# Substitutions in a minibinder against a NIPSNAP domain-containing protein

The target was a NIPSNAP domain-containing protein from Alphaproteobacteria.

Target sequence: MIYEVKGRLVAERAREFLDKLSDGSIEAQQPDGREIVASMWRARIGYDGIARWTETCFCPTPLAHERETVLEHFFSELETVEADQHRTYSGAPLMEHLAFLNVDTRTVA

Starting binder sequence: SAEARRRRASQLIALIFNLVVDMKAAGESTKKILKRTFGIVRKELGKRKVVDLTVEQLEELAAFLEPWAEKVLARSRRRNGQ

In silico complex, binder last:
């Protein structure tokens, strides 16, 4: 089952989120870790600060495991709605946004 | 409230990033955008990362970027006949 998801990124946890999305720790989580990572690569964040994506659910309880183990730590104001298919949202790529927040300005010329 | 300030910061950070993306898409130099933006964060605002900025500092950064983005986008429209 596919869900449309939106949430407000918890900016102070952006470094932790980027690290876990990149180092394989989320991806290794069963059964949903690969889909969580793929979903974040699809996600867009708008001028309003709300990230939006679609996500495939593997649990009997819709997205409960994904929310409890990952999403609720990194997003507030989470909302989910059933969808028929994956879709693309407007806005800037979330993964680039996470990287932008984490740039150490002392390393930029 | 603390929640309201956190939400405002989230909005400002997303605004700033979207302005950076819009200027890049409109043809402004990525190197120039990042150098000036992060230069302000480090030199003027005294912080190592955008995430470390207060709401007030984020407002100051946005105030720098908004008129610059407006000029870049306007220039892009003239070159594209819009």
């Amino acid at each position: 089952m596919i869900y449309e998801v939106k949430g407000r990124l918890v900016a102070e946890r952006a470094r932790e989120f980027l690290d876990k999305l990149s180092d394989g720790s989320i991806e290794a989580q069963q059964p949903d870790g690969r889909e969580i990572v793929a979903s974040m690569w699809r996600a867009r964040i708008g001028y309003d600060g709300i990230a939006r994506w679609t996500e495939t659910c593997f649990c009997p309880t819709p997205l409960a495991h994904e929310r409890e183990t990952v999403l609720e730590h990194f997003f507030s104001e989470l909302e989910t709605v059933e969808a028929d298919q994956h879709r693309t949202y407007s806005g800037a790529p979330l993964m680039e946004h996470l990287a932008f927040l984490n740039v150490d300005t002392r390393t930029v010329a | 409230s603390a929640e309201a300030r956190r939400r405002r910061a989230s909005q400002l950070i997303a605004l700033i990033f979207n302005l950076v993306v819009d200027m890049k898409a409109a043809g402004e130099s990525t190197k120039k955008i990042l150098k000036r933006t992060f230069g302000i964060v480090r030199k003027e605002l005294g912080k190592r990362k955008v995430v470390d900025l207060t709401v007030e500092q984020l407002e100051e950064l946005a105030a720098f970027l908004e008129p610059w983005a407006e000029k870049v986008l306007a220039r892009s429209r003239r070159r594209n006949g819009q």

All structures and effects on binding described here were computed predictions, not measurements.

1. Summary for V50Y: a large predicted setback. In the starting design, the first parent sequence, binder loop residue Val50 rested against target Phe100 and Leu101. Tyrosine kept only Phe100. Although the binder's Val51 picked up Leu101, its Phe38 left Phe100 and its Arg42 lost a hydrogen bond to the backbone of target Thr105. The larger ring may have crowded this hydrophobic patch, and valine was retained.

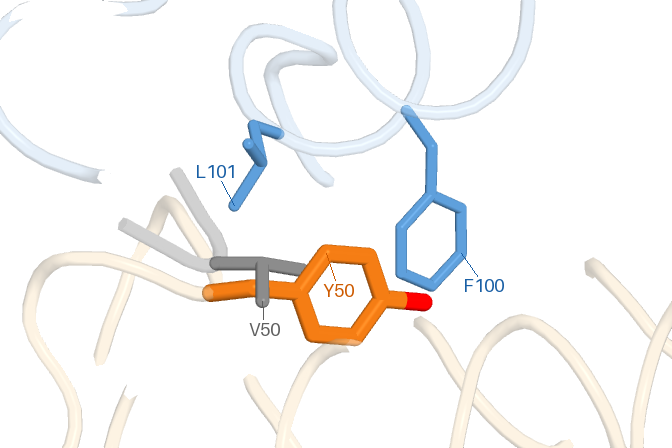
V50Y beside target Phe100 and Leu101, with the old side chain in gray, the new one in orange and target residues in blue. In every panel, a dashed line is a polar contact in that particular model; some don't hold up in repeat predictions, and the text doesn't count them.

2. The F38Y variant was predicted to leave the binder about as able to bind the target as before. Phe38, on the binder's second helix, lay against target Phe100, Val103, Thr105 and Val108, and tyrosine preserved all of this packing. The added hydroxyl seemed to be tolerated without finding a hydrogen-bond partner on the target. The parent sequence stayed as it was.

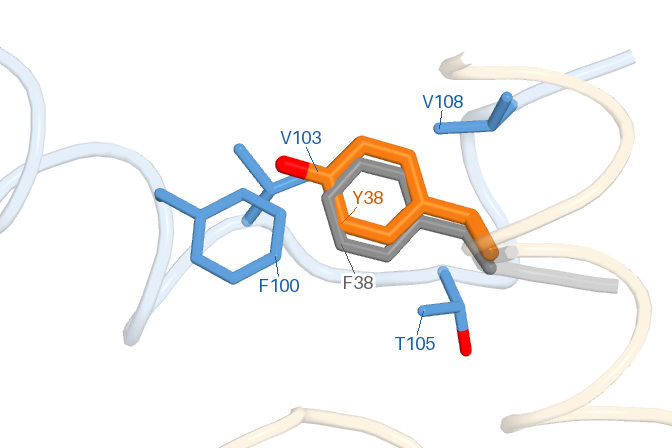
F38Y with target Phe100, Val103, Thr105 and Val108.

3. Modelled engagement of the target by the F38W variant waned sharply. Tryptophan touched the same target residues as phenylalanine, and the only loss was between binder Lys35 and target Ala109. These contacts hardly explained so large a drop, though the bulkier ring system may have fitted the site less comfortably.

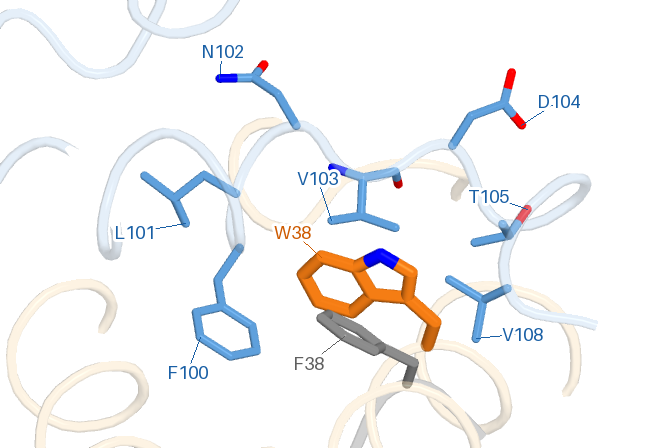
F38W with target residues Phe100 through Thr105, and Val108.

4. The I16E variant showed much poorer predicted binding. Ile16, on the binder's first helix, had leaned on the ring of target Phe100, whereas the glutamate variant could not be placed reliably on the target. A likely reason was the cost of taking a carboxylate out of water and setting it against a nonpolar surface.

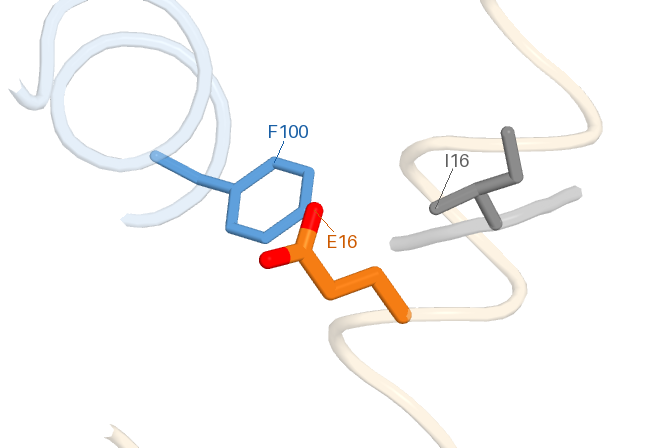
I16E laid onto the earlier design's pose, beside target Phe100.

5. In simulations of the complex, the K43D variant was predicted to bind more favorably than the parent sequence. Neither lysine nor aspartate at this second-helix position made lasting contact with the target. Elsewhere, binder Val51 gained packing against target Leu101, while binder Arg42 lost its contact with target Arg106. The charge reversal might have helped by reducing the excess positive charge in this part of the binder, but the contacts did not establish a cause. K43D was carried forward.

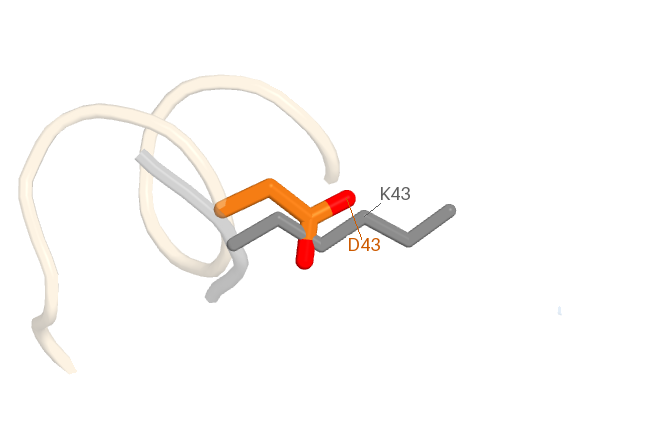
K43D on the binder, with no target residue near enough to be drawn.

6. Following I13T, the complex showed essentially unchanged predicted binding. Threonine, branched like isoleucine but smaller and more polar, still met target Leu101 from the first helix. Binder Ser10 and Val50 gained hydrogen bonds to the target backbone at Leu9 and Val103, respectively, while some packing on target Arg8, Val103 and Thr105 disappeared. These changes may have balanced out, and the parent sequence kept Ile13.

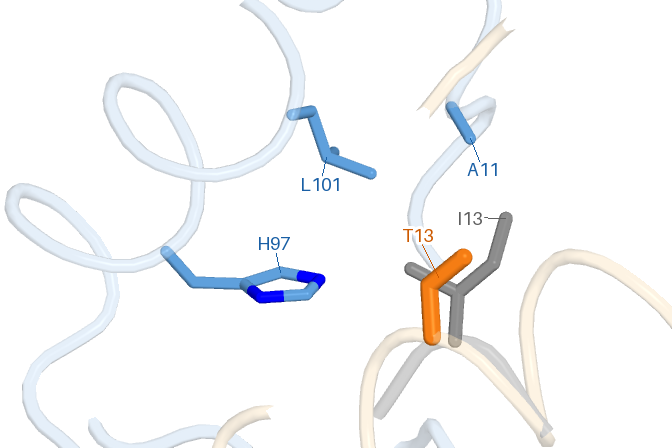
I13T with target Ala11, His97 and Leu101.

7. Summary for F38V: a computed setback. Valine still reached target Thr105 and Val108 but fell short of Phe100 and Val103, which the phenyl ring had covered. Binder Lys35 also lost target Ala109, and binder Val50 lost target Leu101. Hydrophobic character alone was apparently insufficient without the reach to span the patch.

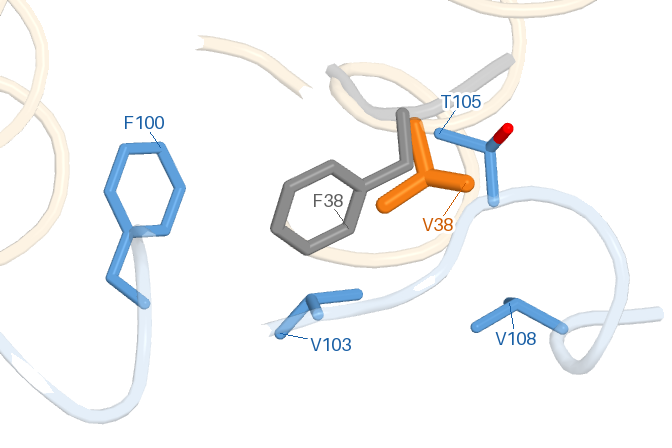
F38V with target Phe100, Val103, Thr105 and Val108.

8. The F17N variant was expected to bind the target about as well as the parent sequence. Phe17, on the binder's first helix, had sat against target Ala92, Glu96, His97 and Phe100. Asparagine gave up Ala92, stayed in touch with Phe100 and formed hydrogen bonds to Glu96 and His97. Because this site is partly polar, those bonds plausibly made up for the lost ring packing. The substitution was not adopted.

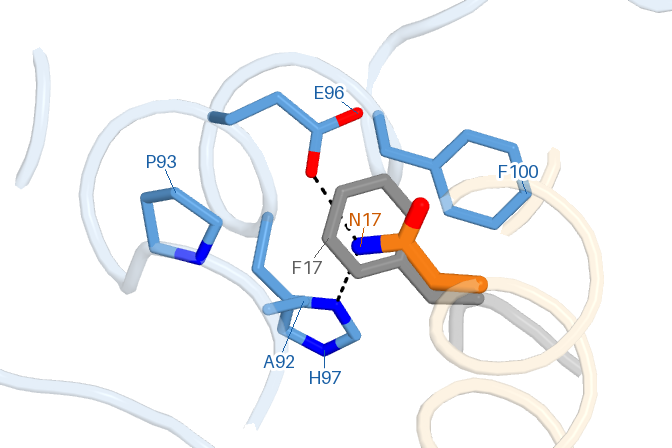
F17N with target Ala92, Pro93, Glu96, His97 and Phe100.

9. Predicted engagement of the target by the R48E variant fell steeply. Binder loop residue Arg48 had formed a salt bridge with target Asp104, hydrogen-bonded through its backbone to target Thr105, and lain against target Arg106 despite their like charges. Glutamate held none of these contacts. The binder shifted position, and its Ala14 and Asn18 lost their hold on target Ile45. Repulsion from Asp104 may have added to the cost of removing the arginine.

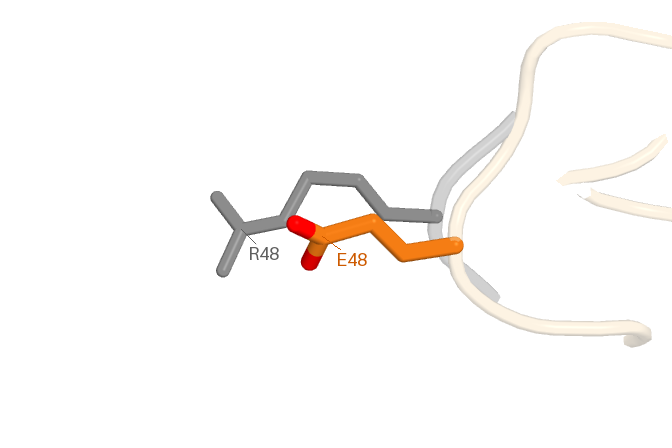
R48E with the old binder laid onto the new pose and no target residue near enough to be drawn.

10. The F17R variant showed poorer computed binding. Arginine formed a salt bridge with target Glu96 and kept packing against His97 and Phe100, but it lost the ring's contact with Ala92, and binder Gln11 parted from target Asp48. Since asparagine had been tolerated here, polarity alone was unlikely to be the problem. Confining a long, charged side chain may have cost more than the salt bridge returned.

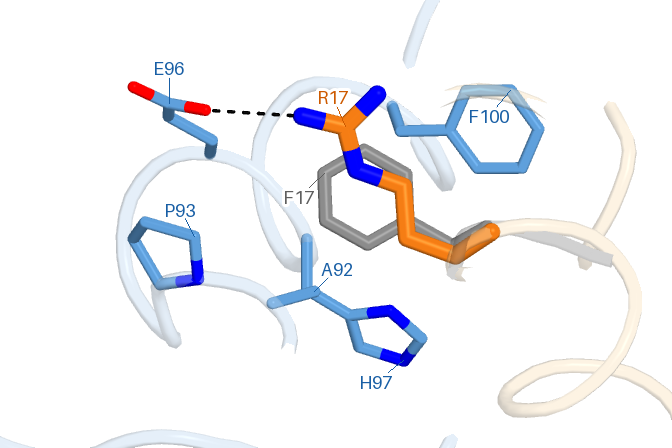
F17R with target Ala92, Pro93, Glu96, His97 and Phe100.

11. In the modelled complex, the R48N variant was expected to bind far less favorably than the parent sequence. With the arginine that had engaged target Asp104, Thr105 and Arg106 gone, no dependable binding arrangement emerged. Asparagine is neutral, so charge repulsion could not account for both results at this position. Arginine's length and positive charge probably helped seat the loop where its backbone could bond to Thr105.

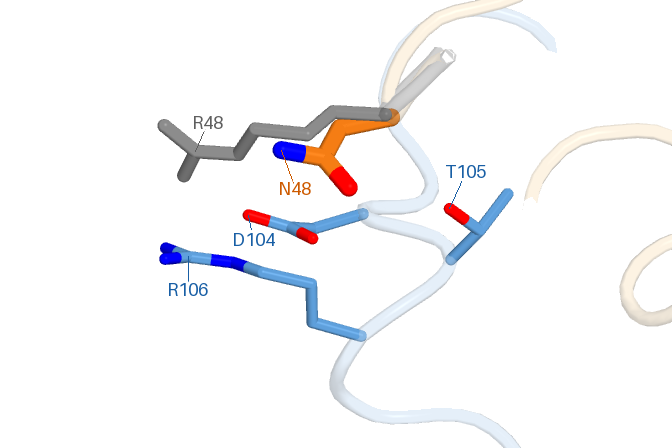
R48N laid onto the earlier design's pose, with target Asp104, Thr105 and Arg106.

12. Following F38N, the complex showed severely impaired binding in the prediction. The phenyl ring had spanned target Phe100, Val103, Thr105 and Val108, and with asparagine the binder's placement became uncertain. The same exchange had been tolerated at binder position 17, where target Glu96 and His97 offered hydrogen bonds. This more hydrophobic patch presumably gave a small amide no such compensation.

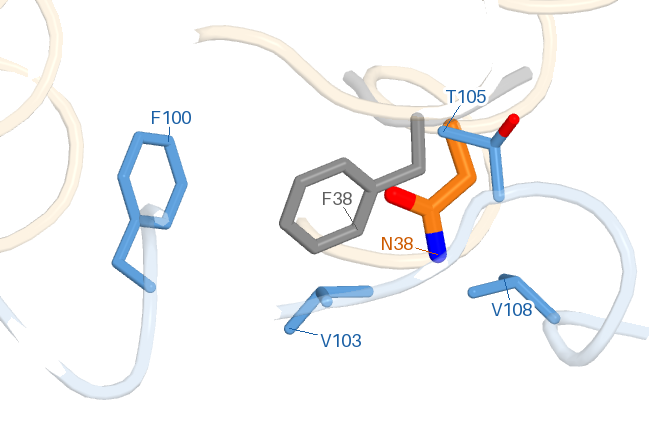
F38N laid onto the earlier design's pose, with target Phe100, Val103, Thr105 and Val108.

13. Summary for N18H: a predicted improvement. Asn18, on the binder's first helix, had hydrogen-bonded to the target backbone at Ile45 and Ala92 and touched Tyr47. Histidine kept the bond to Ile45 and nestled against target Gly46, Tyr47, Gly91 and Ala92. Its flat, polar ring seemed well suited to the backbone left exposed by the glycines. Among other adjustments, binder Ser10 gained a hydrogen bond to target Arg8, and binder Phe17 replaced Ala14 against target Ile45. N18H joined K43D in the parent sequence.

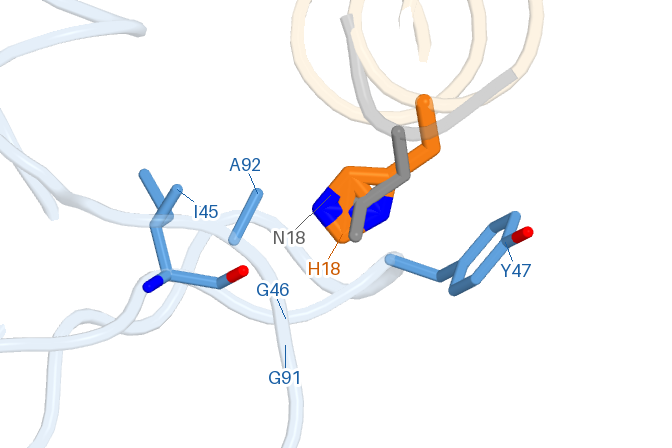
N18H with target Ile45, Gly46, Tyr47, Gly91 and Ala92.

14. The H18E variant was predicted to leave the binder far less able to bind the target. It yielded no trustworthy arrangement from which to read new contacts. Histidine and asparagine had both bonded to the backbone of target Ile45, and both can donate a hydrogen bond. A charged glutamate side chain cannot, and it would probably have brought an unpaired charge close to the target backbone.

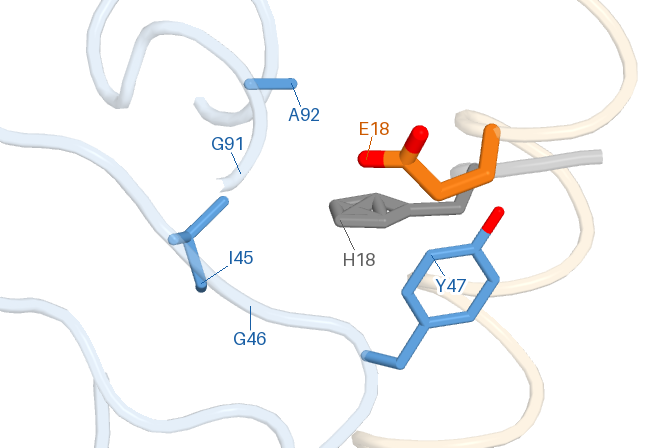
H18E laid onto the earlier design's pose, with target Ile45, Gly46, Tyr47, Gly91 and Ala92.

15. Computed engagement of the target by the S10Q variant weakened greatly. Ser10, on the binder's first helix, had both touched and hydrogen-bonded to target Arg8, while glutamine found no stable partner. Binder Arg7 also lost its packing on Arg8 and its salt bridge with target Glu77, and binder Phe17 left target Ile45. The longer side chain may have kept this end of the helix from settling closely.

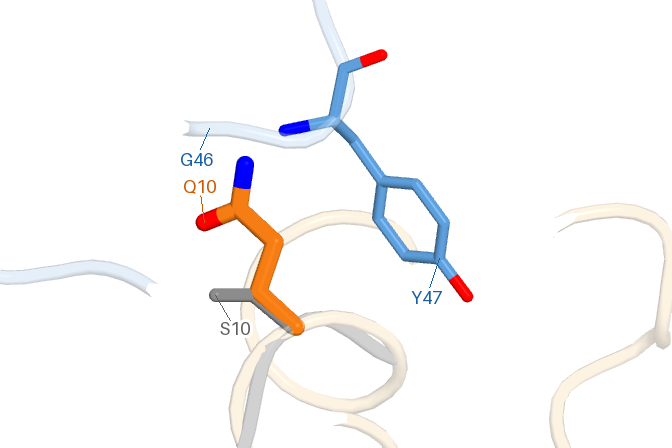
S10Q with the old binder laid onto the new pose, showing target Gly46 and Tyr47.

16. The E3R variant showed much poorer modelled binding. Neither residue, near the start of the first helix, touched the target consistently. Even so, binder Ser10 lost its hydrogen bond to target Arg8, and binder Leu15 and Phe17 came away from target Tyr47 and Ile45, respectively. Direct contacts offered no explanation, but another positive charge in an arginine-rich stretch might have unsettled the helix.

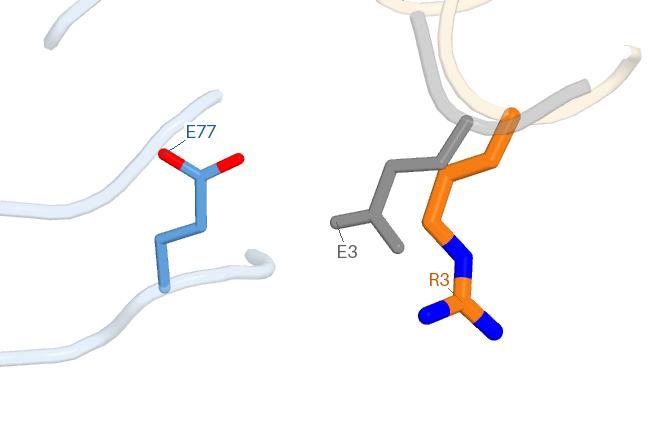
E3R with target Glu77.

17. In simulations, the R7W variant was predicted to bind much less favorably than the parent sequence. Arg7, on the binder's first helix, had formed a salt bridge with target Glu77 while lying along the similarly charged target Arg8. With tryptophan, the binder had no well-defined position on the target. Removing the like-charge pairing apparently could not offset the lost salt bridge, the added bulk, or both.

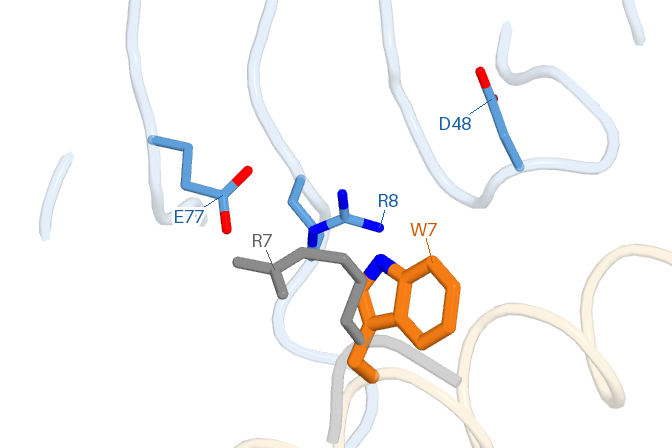
R7W with target Arg8, Asp48 and Glu77.

18. Following H18Q, the complex showed greatly impaired predicted binding. Glutamine retained only target Tyr47, losing the hydrogen bond to Ile45 and the packing against Gly46, Gly91 and Ala92. Binder Asp22 also lost its hydrogen bond to Tyr47. Glutamine carries the same amide as asparagine on a longer, more flexible arm, so the placement of the polar group seemed to matter as well as its chemistry. His18 stayed.

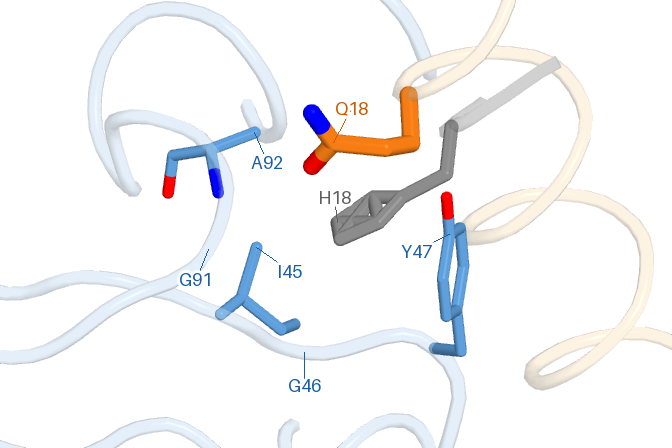
H18Q with target Ile45, Gly46, Tyr47, Gly91 and Ala92.

The best design overall carried K43D and N18H. It was predicted to bind far better than the starting design, and its interface was modelled with confidence.

Final binder sequence: SAEARRRRASQLIALIFHLVVDMKAAGESTKKILKRTFGIVRDELGKRKVVDLTVEQLEELAAFLEPWAEKVLARSRRRNGQ

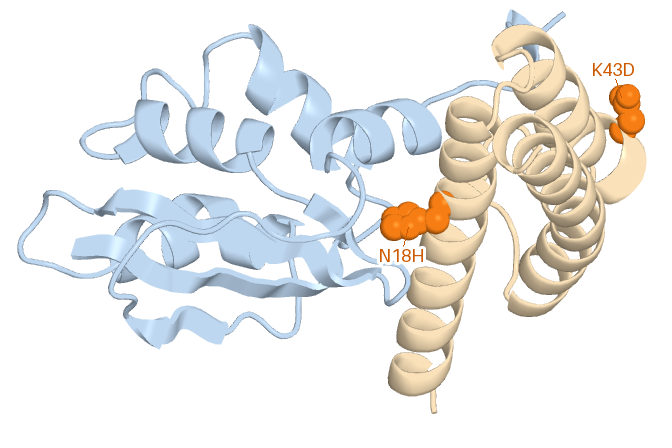
The whole final complex, with the target in pale blue, the binder in pale orange and the side chains changed by K43D and N18H as orange spheres.

Along the binder's first helix, the predictions favored histidine at position 18, bonding to the backbone of target Ile45 and covering the nearby glycines. Asparagine did less well there, and glutamine and glutamate far worse. They also favored arginine at 7 for target Glu77, a small serine at 10 beside target Arg8, and a nonpolar residue at 16 against target Phe100. Binder Ala14, Leu15 and Asp22 engaged target Tyr47 but were never varied. Position 13 accepted isoleucine or threonine, and position 17 accepted phenylalanine or asparagine but fared worse with arginine.

On the second helix and the following loop, the predictions favored phenylalanine or tyrosine at 38 to span target Phe100, Val103, Thr105 and Val108, and disfavored the larger and smaller residues tried. They preferred arginine at 48 to glutamate or asparagine. In the final model, that residue kept its backbone bonding to target Thr105, though not its salt bridge with target Asp104. At 50, compact valine was preferred to tyrosine.

Away from direct contact, acidic residues were favored over basic ones at binder positions 3 and 43. The main changes the predictions argued against were extra bulk at closely fitted sites, polar or charged groups replacing the nonpolar side chains at 16 and 38, and removal of the arginines at 7 and 48.